# Fitting a minibinder to a bacterial zinc-binding protein

The starting design is a 90-residue minibinder that lays two helices against a bacterial zinc-binding protein.

Starting binder: SKEELKKIFWIMQELADRYADKTGGDPIKPFKHLQNVLAEVKRNGPVNVENFLKALEDDEVLRKNAKKAGMSEKEFQEARKIFKEYVKAQ

Target: MNATATKCSCSCNAEAGPPALVYPCSGSADVGEIADRAARRLDAEDKAWMSCLAGIGGRVSGLMANAAAAPVLIAIDGCPHDCAKKTLQLAGFSHVRHVRVTDLGFTKGKTPVTAGTVATVTRQAAALLN

This is the structural model for those sequences.
């Protein structure tokens, strides 16, 4: 990009990148399922698009490129293992916004997966877009 | 629409994958190239898969947007071949 800044009168150089991307751990526990469902709700509400954490772990080139183009990366982890956050960081993405389900007062192995618990986590993850 | 835009990004991811697999090159460059093509599609009409694929067949669109992405001539020709093969298979 060689453009020197002058007046921008109509279509500024809007980059056609993806929106914010969200990566749930999708772990086997109740809190991991809540993380997964929260990410899918963000996607359904068009607040962030859910992308494939496994592709980041596997260094799948297209998924890595998509993540590199996104303005915001959100990790939703069920528990303190922080698998989603760590996967993104190990792949070279240092500025990951993060929510952990167990930090919100939920206990691994003792948390019903309901519309209510999912909504709570969805709201907290959506707040990271501000 | 959201559905069409998601499909376009799935295509872009696939093309960057193919580029890296076939050339060993950096997938970020062809991905940025494709972002620039998508931006041009957005400026010129409806954003859908059909119009995006038509843009991938237009050598003038491809070349100028590859330059914006900082691609060398070799990188451009490698990406172009991959994009054309993809569109032809559709």
């Amino acid at each position: 990009m060689n453009a020197t800044a002058t007046k921008c009168s109509c279509s500024c150089n809007a980059e056609a990148g993806p929106p914010a991307l969200v990566y749930p751990c999708s772990g086997s526990a109740d809190v991991g399922e809540i993380a997964d469902r929260a990410a899918r709700r963000l996607d359904a509400e068009d607040k962030a698009w859910m992308s494939c954490l496994a592709g980041i772990g596997g260094r799948v080139s297209g998924l890595m490129a998509n993540a590199a183009a996104a303005p915001v990366l959100i990790a939703i982890d069920g528990c303190p293992h922080d698998c989603a956050k760590k996967t993104l960081q190990l792949a070279g993405f240092s500025h990951v916004r993060h929510v952990r389900v167990t930090d919100l007062g939920f206990t691994k192995g003792k948390t019903p997966v309901t519309a209510g618990t999912v909504a709570t986590v969805t709201r907290q993850a959506a707040a990271l877009l501000n | 629409s959201k559905e069409e835009l998601k499909k376009i990004f799935w295509i872009m991811q696939e093309l960057a994958d193919r580029y890296a697999d076939k050339t060993g090159g950096d997938p970020i460059k062809p991905f940025k190239h494709l972002q620039n093509v998508l931006a041009e599609v957005k400026r010129n009409g409806p954003v859908n898969v059909e119009n995006f694929l038509k843009a991938l067949e237009d050598d003038e669109v491809l070349r100028k947007n590859a330059k914006k992405a900082g691609m060398s001539e070799k990188e451009f020709q490698e990406a172009r071949k991959i994009f054309k093969e993809y569109v032809k298979a559709q």

All structures here are predicted, and every change in binding is a model's estimate rather than a measurement.

On binder helix 1, K2 and K6 form salt bridges with target D43, while L5, K6 and F9 gather around target W49. Further along, binder Q13 and D17 meet the target helix spanning S61 to A69. Binder helix 2 rests P27, I28 and F31 on that same helix, and Q35 and L38 on the target's A16 loop. Each mutant is compared with the template, the best design so far.

## The target helix and neighboring loop

Problem: What does P27K do in binder helix 2?

Solution: By the model, this mutant is far less likely to bind. Proline rests against target S61, but the lysine version cannot be placed reliably, so its contacts offer no explanation.

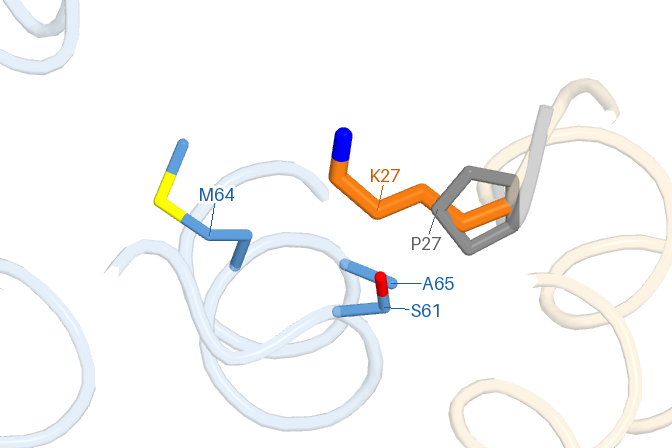
P27K near target S61, M64 and A65, with the old side chain gray, the new one orange and target residues blue. Each close-up shows one of several predicted models, with close polar atoms joined by dashes; the text counts only contacts that most of the models share.

Problem: How do L38Y and R43K fare together on helix 2?

Solution: The model rates binding as less likely. Tyrosine touches target A16 just as leucine does, and binder position 43 has no lasting contact either way. The larger ring may fit the loop poorly, but the contacts do not show why.

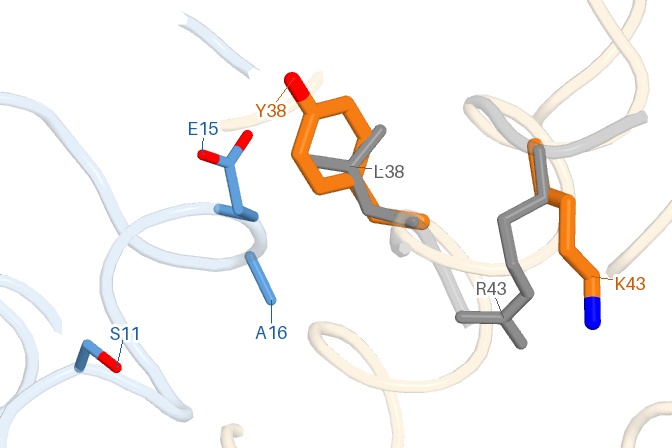
L38Y and R43K beside target S11, E15 and A16.

Problem: What follows from F9N on helix 1 plus I28E on helix 2?

Solution: Predicted binding is about as likely as before. Asparagine keeps target W49 and trades the ring's packing on G17 and P18 for a hydrogen bond to N66. Glutamate keeps target A68 and adds A65, while binder Q35 reaches target G17. Gains may offset losses, and the template stays.

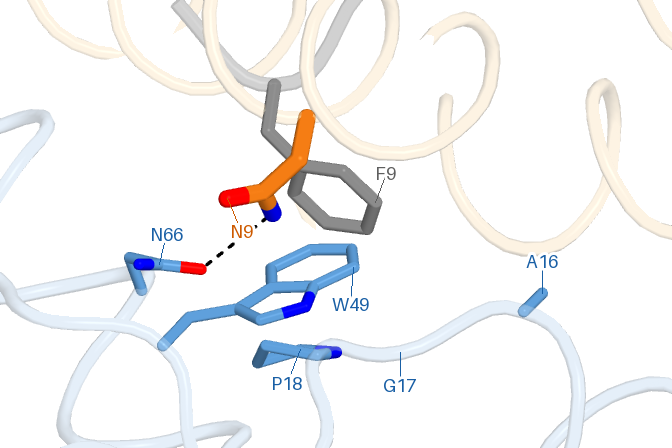
F9N among target G17, P18, W49 and N66.

## The acidic patch and the middle of the interface

Problem: What happens with K2Y on helix 1 and P27T and K42W on helix 2?

Solution: Binding becomes much less likely in the model, which finds no trustworthy pose. In the template, K2 pairs with target D43, P27 meets target S61 and K42 grazes target A16. Tyrosine cannot supply that salt bridge, though any of the mutations could be responsible.

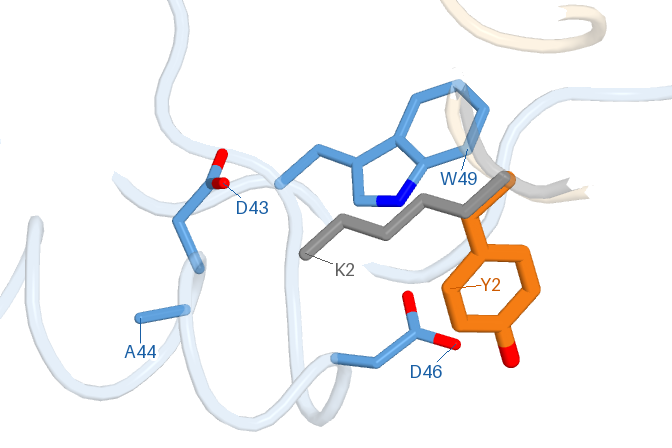
K2Y laid onto the template's pose, near target D43, D46 and W49.

Problem: How does helix 1 respond to K2R with Q13S?

Solution: The mutant is predicted to be less likely to bind. Arginine pairs with target D46, giving up lysine's salt bridge and backbone hydrogen bond to D43. Serine bonds to the target's G62 backbone but no longer reaches N66. Elsewhere, binder K42 gains target E15 and binder Q35 loses target A16. The new contacts apparently fail to repay the old.

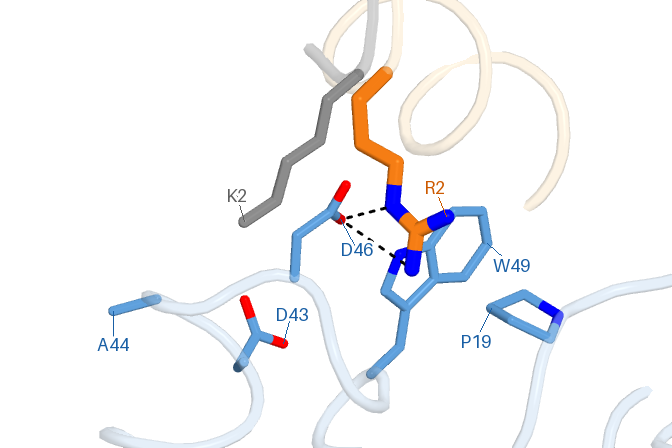
K2R with target D43, D46 and W49.

Problem: What is the effect of F9L and A16F on helix 1 with F31E on helix 2?

Solution: The computed likelihood of binding falls sharply, and no reliable pose emerges. Gone are the rings covering target G17, P18 and W49 and target A65, N66 and A69, while a new ring replaces an alanine close to the target helix. Lost packing, crowding and buried charge are all plausible causes.

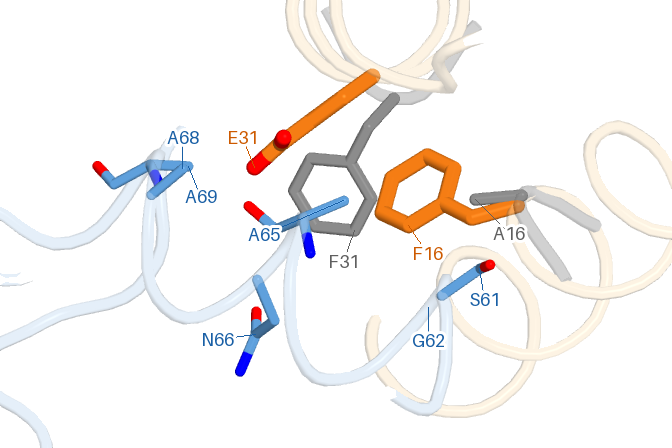
F31E and A16F laid onto the template's pose, by target G62, A65, N66 and A69.

## Around target W49

Problem: What does K6Y do near the start of helix 1?

Solution: It leaves the design less likely to bind, by the model. Tyrosine still lies against target W49 and contacts D43, but a neutral hydrogen bond replaces the salt bridge. This suggests that the positive charge matters.

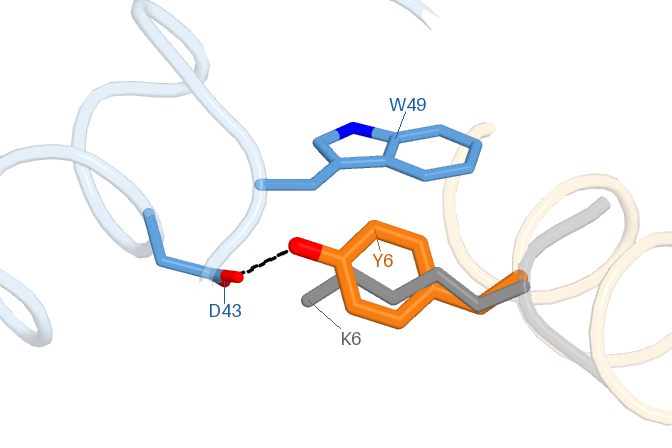
K6Y beside target D43 and W49.

Problem: And K6W, at the same position?

Solution: The model makes binding far less likely and cannot settle on a pose. Lysine offers both a hydrocarbon stem for target W49 and a charged tip for D43. Tryptophan is bulky and neutral, so it probably cannot serve both.

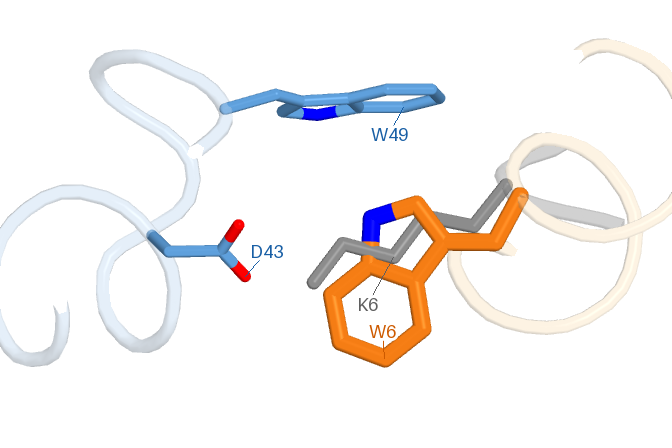
K6W with target D43 and W49.

Problem: How does F9Y fare on helix 1?

Solution: This mutant is much less likely to bind, according to the prediction. Tyrosine keeps target P18 and W49, but hydrogen-bonds to the G17 backbone instead of packing there, and binder Q35 loses target A16. Making room for the hydroxyl may disturb the fit against the loop.

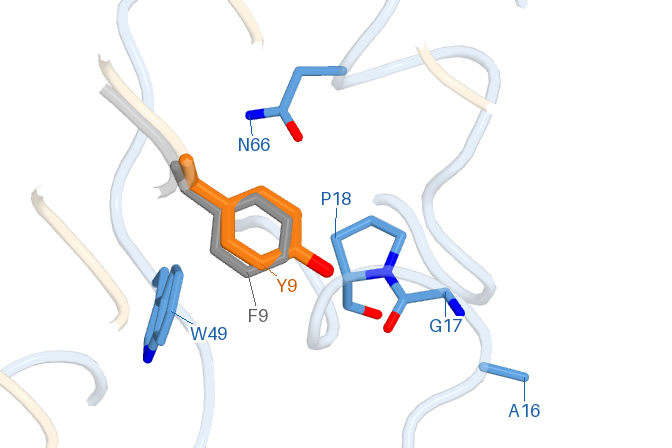
F9Y among target A16, G17, P18 and W49.

## Along both binder helices

Problem: What comes of L5F on helix 1 with I28V and L38R on helix 2?

Solution: Modelled binding is far less likely, with no dependable placement. The original side chains make nonpolar contacts with target W49, A68 and A16, respectively. Altered size or added charge could spoil these, but the effects cannot be separated.

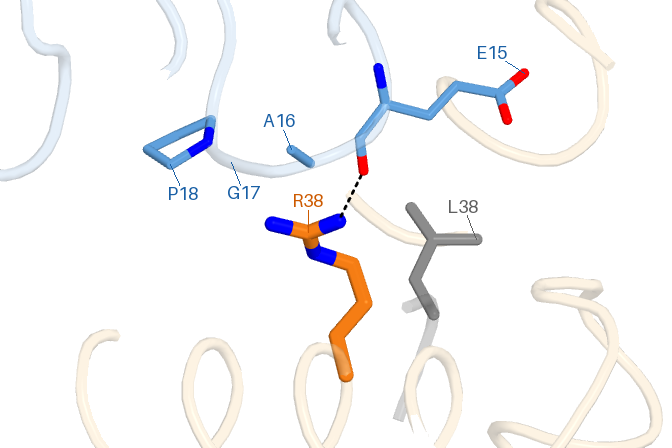
L38R near target E15, A16, G17 and P18.

Problem: What comes of D17T on helix 1 with K42M on helix 2?

Solution: The model finds this mutant more likely to bind, and it becomes the template. Threonine keeps the backbone hydrogen bond to target G62 but drops the one to S61. Methionine settles onto target A16, which lysine only grazes. Binder Q13 gains target L63, while binder Q35 loses target A16. Shedding charges beside uncharged surfaces may help, though neither mutation is tested alone.

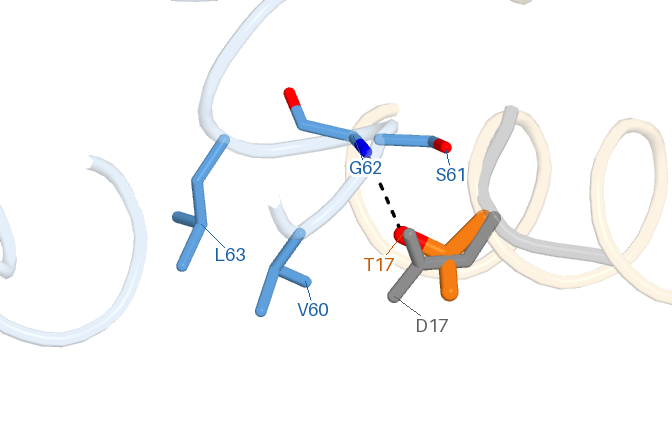
D17T beside target V60, S61, G62 and L63.

Problem: How does K6W on helix 1 fare alongside N36Y on helix 2?

Solution: The pair makes predicted binding much less likely. Tryptophan retains target W49 but loses the D43 salt bridge. Binder position 36, previously without a stable partner, only brushes target N13. Given the earlier result for K6W alone, it is the likelier cause.

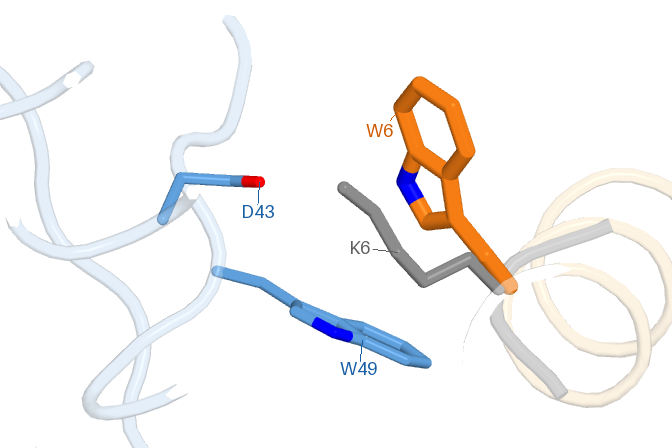
K6W near target D43 and W49.

## Facing target G62

Problem: What does Q13E do on helix 1?

Solution: The modelled chance of binding is essentially unchanged. Glutamate keeps glutamine's contacts with target G62, L63 and N66 and adds a hydrogen bond to N66. The cost of partly burying a charge may cancel that gain, and the template stays.

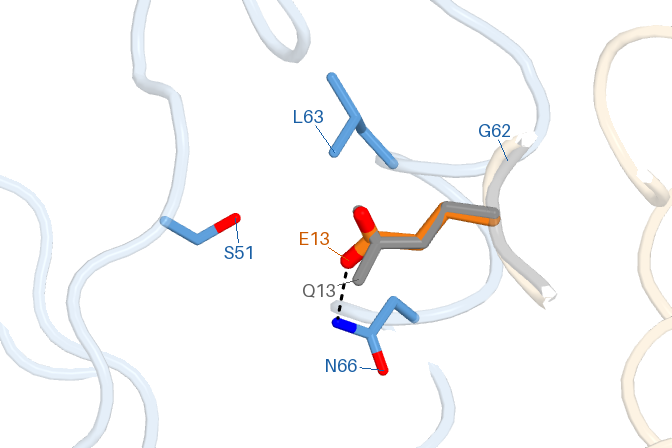
Q13E among target G62, L63 and N66.

Problem: What does A16V do on binder helix 1?

Solution: Binding is more likely, by the model, and the mutation is kept. Alanine only skims target S61 and G62, whereas valine sits against G62, plausibly filling space that glycine leaves open. Binder T17 also gains target V60, and binder Q35 regains target A16, adding a hydrogen bond to its backbone.

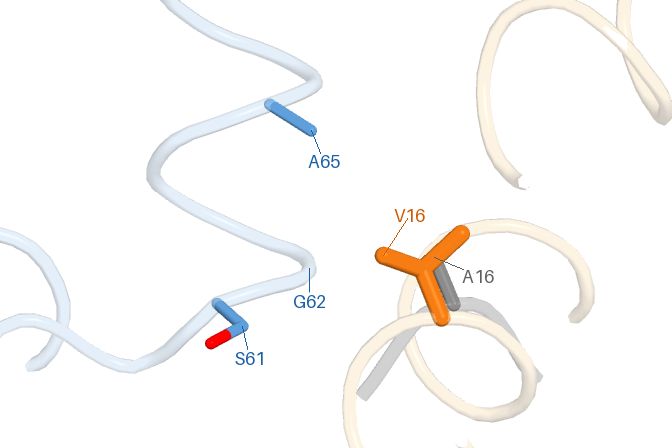
Binder A16V facing target S61, G62 and A65.

Problem: What happens when Q13E on helix 1 joins P27K and P30A on helix 2?

Solution: The combination is predicted to be more likely to bind and becomes the template. Glutamate matches glutamine's contacts, which by now include the hydrogen bond to target N66. Lysine keeps target S61 and extends to M64, while binder position 30 still has no steady partner. P27K alone fares very poorly in the starting design, so context seems to matter. Perhaps removing both prolines lets the helix settle differently.

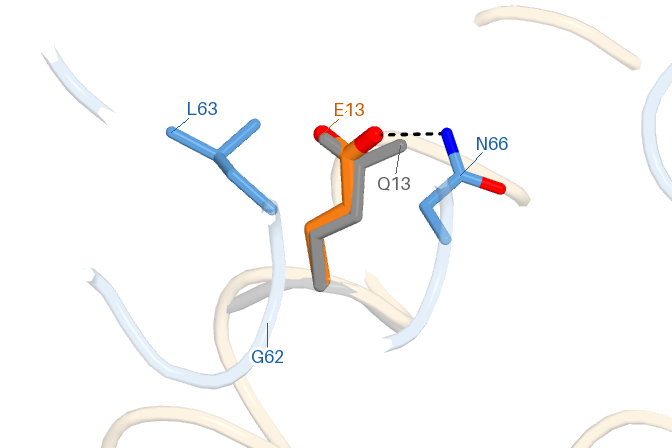
Q13E with target G62, L63 and N66.

## The target's A16 loop and D43

Problem: How does Q35H fare on helix 2?

Solution: In the model, this mutant is far less likely to bind. Glutamine rests on target A16, but histidine only brushes target A14, G17 and P18, and the binder shifts. A rigid ring may follow this loop less well than a flexible amide side chain.

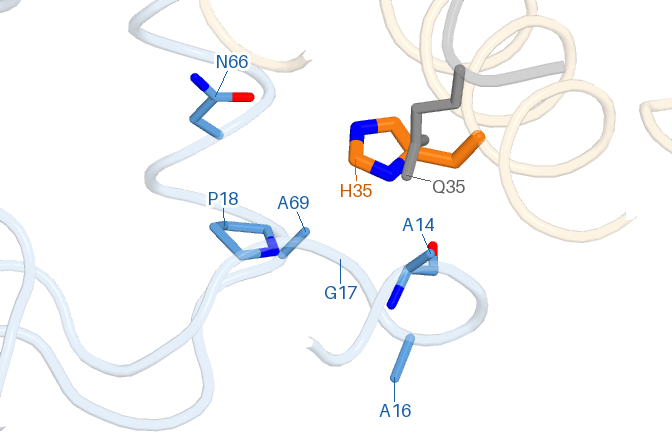
Q35H near target A14, A16, G17 and P18.

Problem: What follows from K6Q on helix 1 with L38V on helix 2?

Solution: Binding is computed to be less likely. Glutamine keeps target W49 but reduces the D43 salt bridge to a hydrogen bond, and the shorter valine loses target A16. The binder moves, bringing its K2 onto target W49 and its F9 from target G17 to P19. Either mutation could account for the decline.

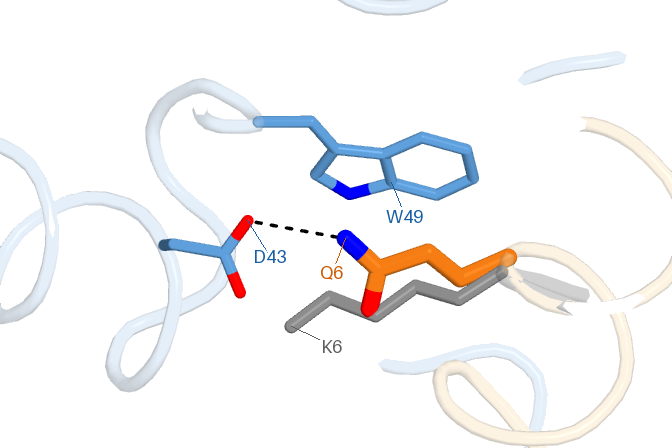
K6Q by target D43 and W49, with the old binder laid onto the new pose.

## The whole interface

The best design carries Q13E, A16V, D17T, P27K, P30A and K42M. Its interface is predicted with confidence, and by the model it is far more likely to bind than the starting design.

Final binder: SKEELKKIFWIMEELVTRYADKTGGDKIKAFKHLQNVLAEVMRNGPVNVENFLKALEDDEVLRKNAKKAGMSEKEFQEARKIFKEYVKAQ

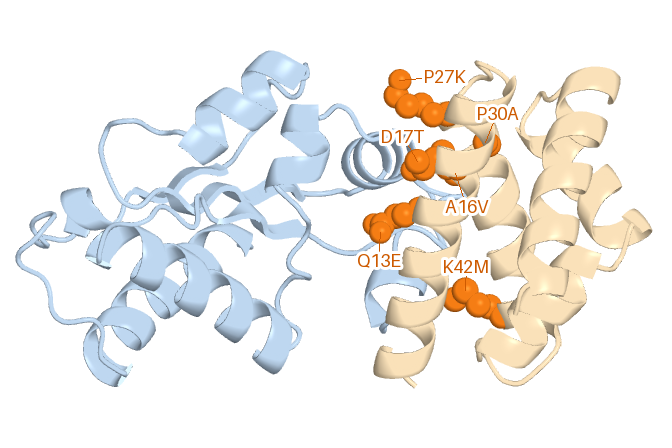
The final complex, with the target pale blue, the binder pale orange and side chains that differ from the start as orange spheres.

On helix 1, the predictions favor lysine at binder position 6, spanning target D43 and W49, with nonpolar L5 and F9 beside it and K2 against target D46. Along the target helix, they favor compact valine at binder position 16, a hydrogen-bonding threonine at 17, and glutamine or glutamate at 13. Binder I28 and F31 supply nonpolar packing there, while K27 is favored only alongside other mutations.

At the target's A16 loop, the preferred design uses uncharged, flexible Q35, L38 and M42, and its R43 pairs with target E15. The predictions argue against removing the charge at binder position 6, and against tyrosine at 9 or histidine at 35. Replacing L38 also looks unfavorable, although that evidence comes only from combined mutations.